Researcher: The target is a MarR family DNA-binding transcriptional regulator from Sphingomonadaceae.

Target sequence: MILASSREARDRPRDRERLARIMLRSRERRKHSFPSVTFGEPGWDMILQLYVAYCAGEVIDVSGLCGCTGVSKTTALRHLDRLAAQQLVERLDDSADGRRIFVQPSKTLLEQTEQWLDAASLSLDIESS

Starting minibinder: SKRETIRALRAEQIERMAKVTSPEVMKALMKATGKSYPLVELAVDLMFEKPFEQIDKLEAELQ

Predicted structure:
Amino acid sequence: MILASSREARDRPRDRERLARIMLRSRERRKHSFPSVTFGEPGWDMILQLYVAYCAGEVIDVSGLCGCTGVSKTTALRHLDRLAAQQLVERLDDSADGRRIFVQPSKTLLEQTEQWLDAASLSLDIESS
Amino acid sequence: SKRETIRALRAEQIERMAKVTSPEVMKALMKATGKSYPLVELAVDLMFEKPFEQIDKLEAELQ
């Protein structure tokens, strides 16, 4: 027997991914419209990109992750370094290529991201269906 | 052309979204709602999702 609260728990992962994708699309649209204006939270952009990639079963390398922030590569790397220093992301070497470094979210980052998305859903009264 | 019309619709919605998310408007929305910047931003993102979805559907019909 499925209770209403049990159904909401089953739908929560879909809601998380949907919200993260909406946020990313909207941020990308604004960056394209106003390239001379810095919309600044490269760390948050990285977290959202990593979360969406995780949900899709996809990998991102350092260059791709930095490129989605809209700031210089030097600035983006500084934000990535800060996430790594907090043990929120992991850099992984691709031994076959040797020149590509992939980035994945830690378990801690995934849990914190999901908690934020769940709280945001509740605060804005967002329903799955 | 239909492509030019779709481009104009998209540009209009992007401009409207950018105006609502300007620093002054965002500060006013945060004050009025008592919500943090990321939450107000998400609320705005949700308001614009349907208009952009409709524009995407129109563009896909041209392909």

Modeller: None of these binders has been made or tested; all structures and binding effects are predictions.

Researcher: What is your verdict on aspartate in place of the binder's Met17, with glutamine in place of Phe52: help, hindrance or neither?

Modeller: A large predicted hindrance. Met17 in the binder's first helix and Phe52 in its third both rest against target Arg29. The variant has no reliable bound structure, and the two edits' effects cannot be separated.

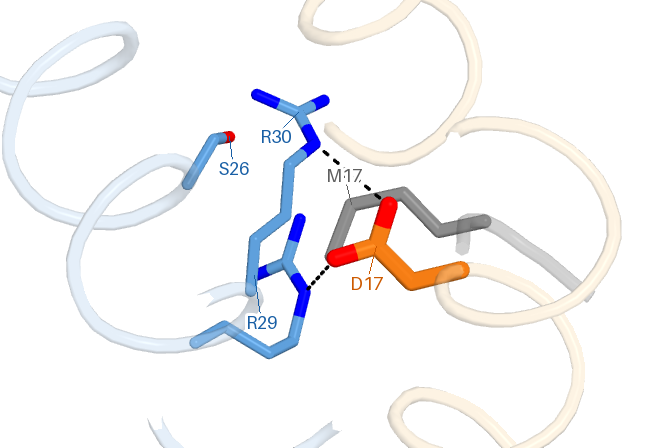
Aspartate (orange) in place of Met17 (gray), with target Ser26, Arg29 and Arg30 in blue. Only one of the repeated predictions is pictured each time, with dashes for its possible hydrogen bonds; the text goes by what most predictions agree on, which may be fewer bonds.

Researcher: What would you expect from methionine in place of Glu15, with glutamine in place of Phe52?

Modeller: Expect much weaker binding. Binder Glu15 has no lasting contact, so losing the ring against target Arg29 is a plausible cause, but the new complex is too uncertain to confirm that.

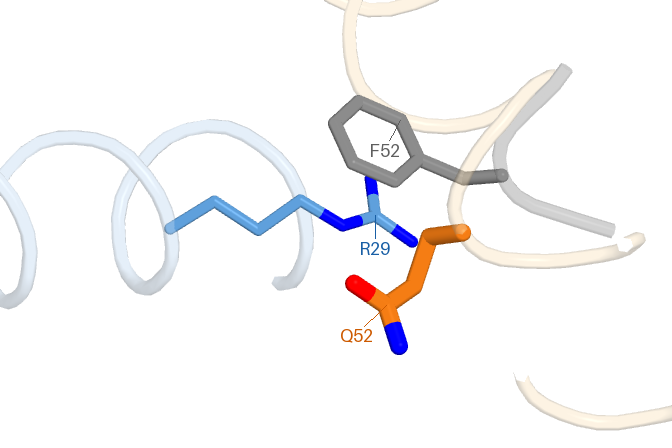
Glutamine in place of Phe52, overlaid on the earlier pose, with target Arg29.

Researcher: Is a design with alanine in place of Leu46 and histidine in place of Phe52 predicted to bind more strongly?

Modeller: No, far more weakly, with no convincing placement predicted. Binder Leu46 sits against target Ile22 and Ile126. Alanine may be too short for that hydrophobic patch, though the histidine could also contribute.

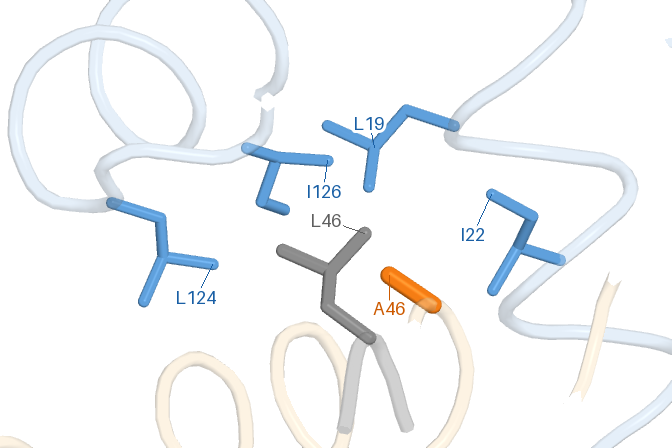
Alanine in place of Leu46, with target Leu19, Ile22, Leu124 and Ile126.

Researcher: How do aspartate in place of Met17 and asparagine in place of Pro38 affect recognition?

Modeller: Predicted recognition improves, making this the incumbent, the design that edits now build on. Binder position 17 trades packing against target Arg29 for a salt bridge to Arg30. In the third helix, Asn38 keeps proline's contact with target Trp116, adds Trp44 and hydrogen-bonds to Arg27. Binder Thr21 also gains a hydrogen bond to target Arg30. Both edits plausibly suit these arginines, so neither takes sole credit.

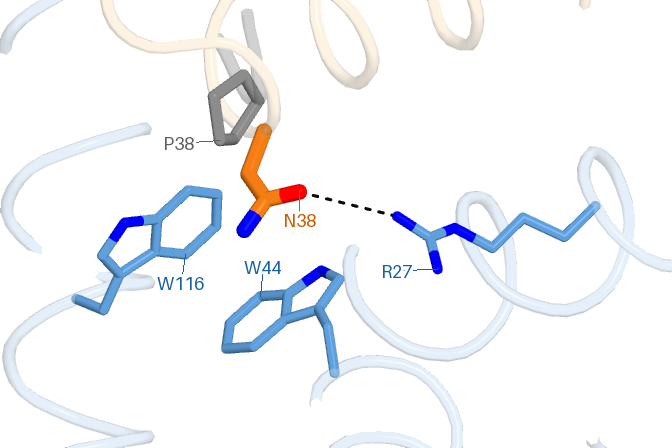
Asparagine in place of Pro38, with target Arg27, Trp44 and Trp116.

Researcher: With serine in place of Tyr37 and aspartate in place of Phe52, does binding match, exceed or fall short of the incumbent's?

Modeller: It roughly matches in the prediction, so the incumbent stays. Binder Tyr37 only grazes the target, and serine makes no stable contact. Asp52 replaces ring packing with salt bridges to target Arg25 and Arg29, perhaps offset by the hydrogen bonds lost from binder Thr21 and Asn38.

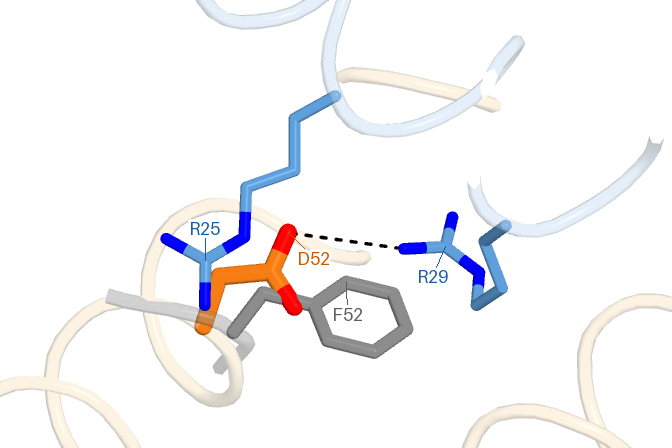
Aspartate in place of Phe52, with target Arg25 and Arg29 and the old binder overlaid on the new pose.

Researcher: Should I worry about aspartate in place of Glu41?

Modeller: Yes, binding is predicted to worsen. Either acid in this third-helix position pairs with target Arg27 and Arg30, but binder Asn38 and Thr21 lose their hydrogen bonds to those arginines. The shorter side chain may draw them out of position.

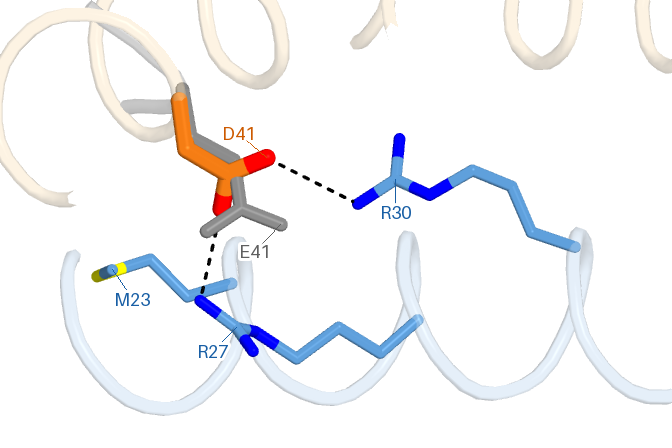
Aspartate in place of Glu41, with target Met23, Arg27 and Arg30.

Researcher: Glutamate in place of Asp17, isoleucine in place of Leu42: help, hindrance or neither?

Modeller: A major hindrance, as modelled. Binder Asp17 pairs with target Arg30, while Leu42 nestles among target Leu19, Met23, Trp116 and Leu124. No dependable complex emerges although charge and hydrophobicity are preserved, suggesting that length or branching matters at one or both sites.

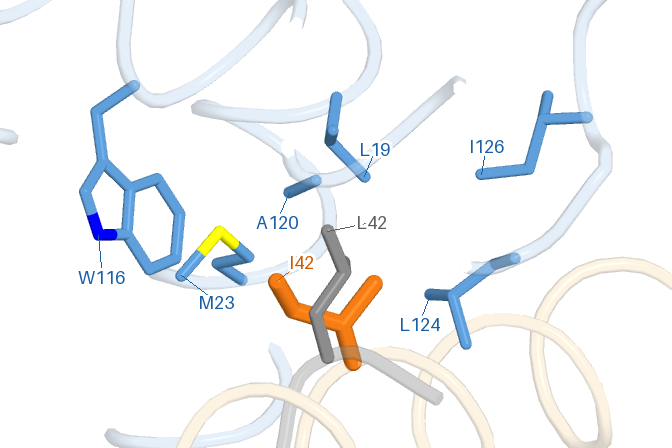
Isoleucine in place of Leu42, with target Leu19, Met23, Trp116 and Leu124.

Researcher: What should I expect from phenylalanine in place of Leu46?

Modeller: Expect weaker binding. The leucine touches target Leu19 and Ile126, whereas the ring keeps only Ile126, and binder Asp17 stops packing against target Arg30. The patch seems to fit leucine's shape better than a larger, flat group.

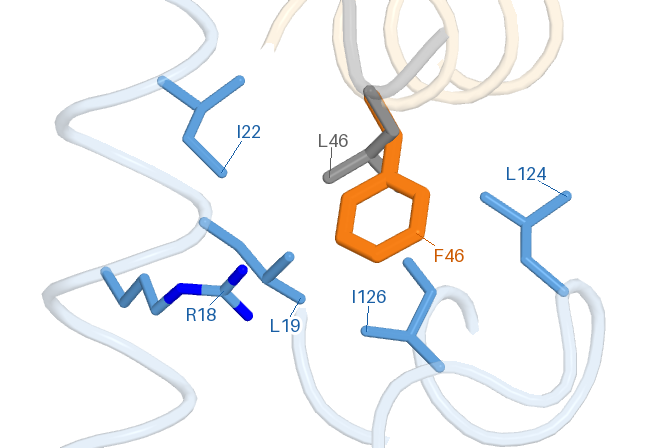
Phenylalanine in place of Leu46, with target Leu19, Ile22 and Ile126.

Researcher: Do methionine in place of Lys35 and serine in place of Asp45 strengthen predicted binding?

Modeller: No, it is computed to weaken. In the binder's loop, methionine loses lysine's hydrogen bond to target Ser123 and its contact with Leu124. In the third helix, Ser45 still bonds to target Ser26 and now touches Ile22, but target Arg30 loses its salt bridges to binder positions 45 and 17. Either set of losses could matter.

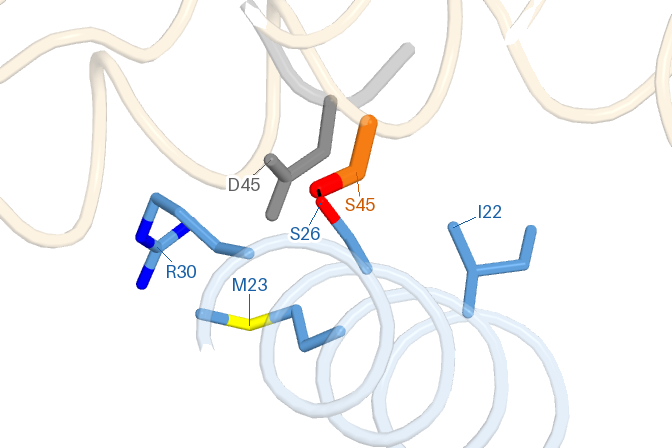
Serine in place of Asp45, with target Ile22, Ser26 and Arg30.

Researcher: What happens to recognition with glutamate in place of Thr21 and leucine in place of Ala43?

Modeller: Predicted recognition suffers badly. Thr21, in the binder's first helix, hydrogen-bonds to target Arg30, and Ala43, in its third, meets target Leu124. Larger residues might crowd these spots, but there is no trustworthy structure to show it.

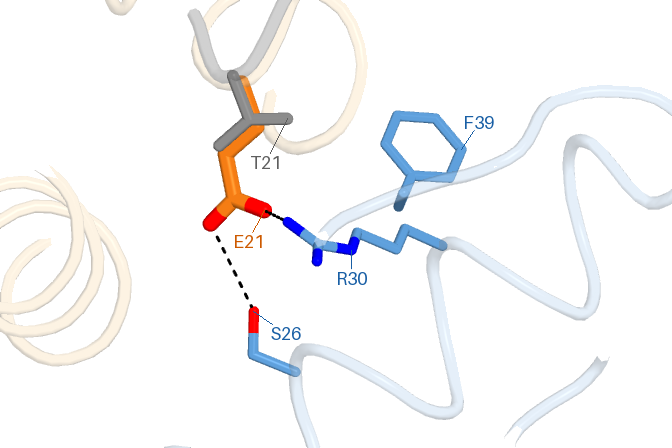
Glutamate in place of Thr21, with target Ser26, Arg30 and Phe39.

Researcher: Does the design with tyrosine in place of Lys35 match, exceed or fall short of the incumbent?

Modeller: It exceeds it in predicted binding and becomes the incumbent. Like lysine, tyrosine lies against target Leu124, but its hydrogen bond goes to the backbone of Ser123. A rigid ring with a polar tip probably suits this pairing of a hydrophobic side chain and an accessible backbone.

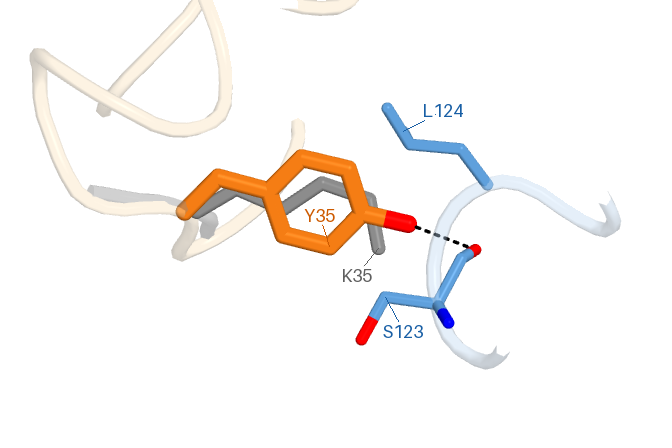
Tyrosine in place of Lys35, with target Ser123 and Leu124.

Researcher: Are aspartate in place of Thr21 and phenylalanine in place of Asn38 any cause for concern?

Modeller: Yes, predicted binding worsens sharply, leaving no credible arrangement. Binder Thr21 leans on target Arg30, and Asn38 fits beside target Arg27, Trp44 and Trp116. The ring may be too bulky, or the acid unsuitable despite the nearby arginine.

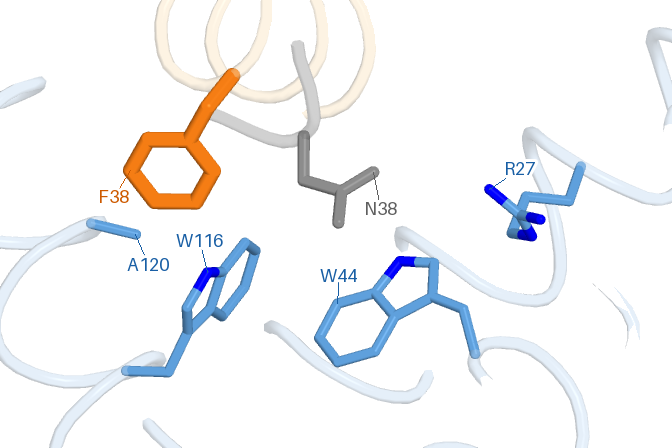
Phenylalanine in place of Asn38, with target Arg27, Trp44 and Trp116.

Researcher: What is your verdict on tyrosine in place of Leu42 with leucine in place of Asp45?

Modeller: A severe predicted hindrance. Tyrosine brings bulk and a hydroxyl to leucine's hydrophobic seat around target Met23 and Leu124, while Leu45 cannot keep aspartate's salt bridge to target Arg30. Both explanations are inferences, since the variant's placement is unresolved.

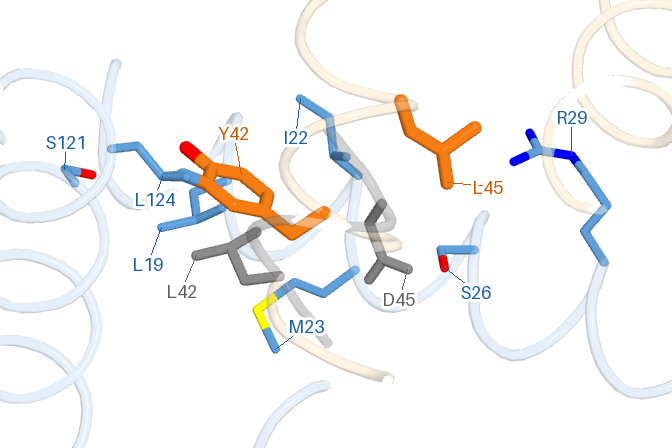
Tyrosine in place of Leu42 and leucine in place of Asp45, with target Leu19, Met23, Ser26 and Leu124.

Researcher: What would you expect with tyrosine in place of Phe48?

Modeller: Expect weaker binding. Neither ring at this third-helix position touches the target consistently, so the contacts do not explain the result.

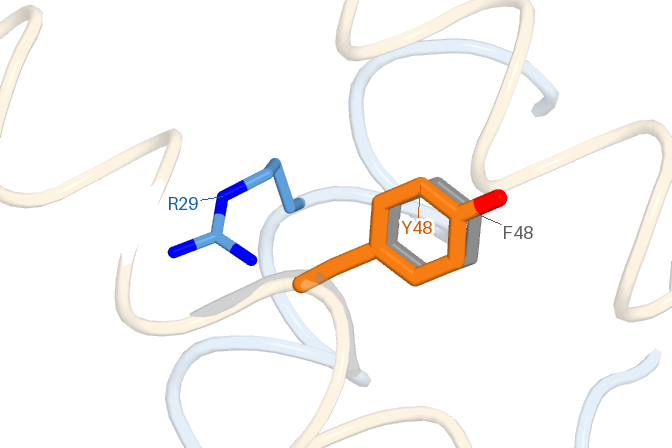
Tyrosine in place of Phe48, with target Arg29.

Researcher: Is stronger binding predicted with aspartate in place of Asn38 and leucine in place of Ala43?

Modeller: No, the prediction is weaker. Binder Asp38 stays against target Trp44 and Trp116 and turns the hydrogen bond with Arg27 into a salt bridge. Leu43, like alanine, meets target Leu124. These contacts reveal no clear cause, and an added salt bridge evidently guarantees no gain.

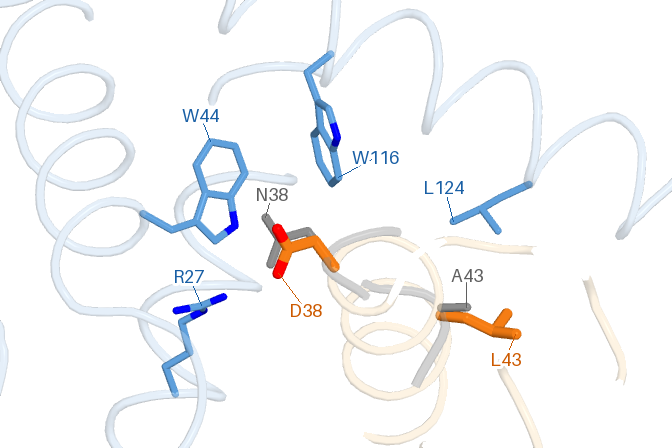
Aspartate in place of Asn38 and leucine in place of Ala43, with target Arg27, Trp44, Trp116 and Leu124.

Researcher: How does recognition respond to lysine in place of Tyr35 and glutamine in place of Phe52?

Modeller: Modelled recognition suffers greatly. Lysine hydrogen-bonds to target Ser123 but lacks tyrosine's contact with Leu124, and binder position 52 shifts from target Arg29 to Arg25. New salt bridges elsewhere do not compensate. The drop exceeds the earlier gain from tyrosine, suggesting that glutamine carries its own cost.

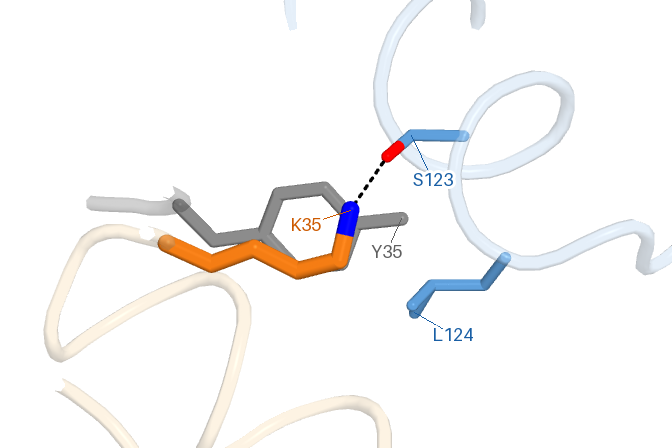
Lysine in place of Tyr35, with target Ser123 and Leu124.

Researcher: With tryptophan in place of Asn38 and glutamine in place of Phe52, how does binding compare with the incumbent's?

Modeller: It is predicted to fall far short, with no well-defined complex. Tryptophan may crowd target Trp44 and Trp116 where asparagine fits, but the binder also loses its ring against target Arg29, so the cause is ambiguous.

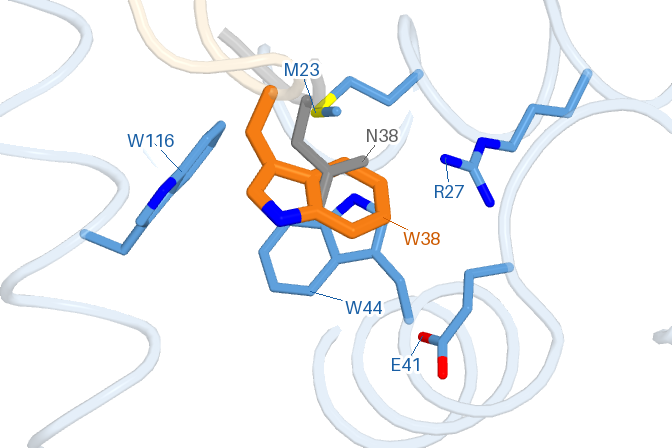
Tryptophan in place of Asn38, overlaid on the earlier pose, with target Arg27, Trp44 and Trp116.

Researcher: Should I worry about asparagine in place of Ser22 with glutamine in place of Asn38?

Modeller: No, binding is predicted to improve, and this becomes the incumbent. Binder loop position 22 has no persistent contact before or after. Gln38 gives up the hydrogen bond to target Arg27 but stays against Trp44 and Trp116. Its extra methylene may fit those rings better, though the contacts do not establish that and neither edit is isolated.

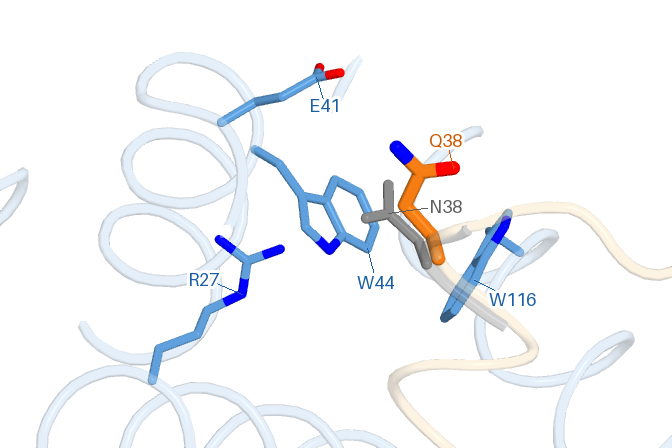
Glutamine in place of Asn38, with target Arg27, Trp44 and Trp116.

Researcher: Phenylalanine in place of Ile14, alanine in place of Thr21: help, hindrance or neither?

Modeller: A large computed hindrance. In the binder's first helix, Ile14 contacts target Phe34, whereas phenylalanine lies against Arg29 instead. Ala21 still touches target Arg30, with less surface to offer than threonine. Either edit might loosen this helix's fit.

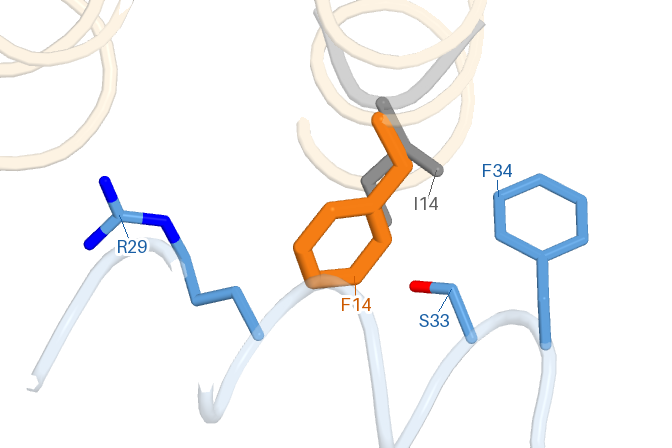
Phenylalanine in place of Ile14, with target Arg29, Ser33 and Phe34.

Researcher: Which design is best overall?

Modeller: The incumbent carrying Asp17, Asn22, Tyr35 and Gln38, which is predicted to bind far better than the start, with a confidently modelled interface.

Its sequence: SKRETIRALRAEQIERDAKVTNPEVMKALMKATGYSYQLVELAVDLMFEKPFEQIDKLEAELQ

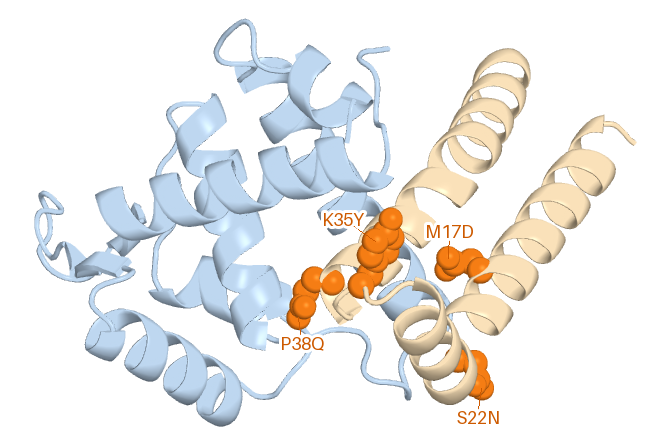
The final complex, with the target pale blue, the binder pale orange and side chains differing from the start as orange spheres.

Researcher: What does this target want from a binder?

Modeller: The predictions favor a closely fitted hydrophobic face on the binder's third helix. Leu39, Leu42, Ala43 and Leu46 cover target Ile22, Met23, Trp116, Ala120, Leu124 and Ile126. Beside it, they favor acids facing arginines: binder Asp17, Glu41 and Asp45 around target Arg30, with Glu41 also reaching target Arg27, and binder Glu49 at target Arg25.

Around that core, they favor binder Tyr35 at target Ser123 and Leu124, and an amide at binder position 38 against target Trp44 and Trp116. Binder Ile14 and Ala18 cover target Phe34, while Thr21 meets target Arg30. Binder Phe52 rests on target Arg29, although aspartate appears tolerable there.

On the binder, the predictions argue against shortening Glu41, enlarging Leu46 to phenylalanine or adding a hydroxyl to Phe48. Less certainly, because the edits come in pairs, they discourage aromatics at 38, acids at 21, glutamine at 52 and replacing Leu42, Ala43 or Asp45.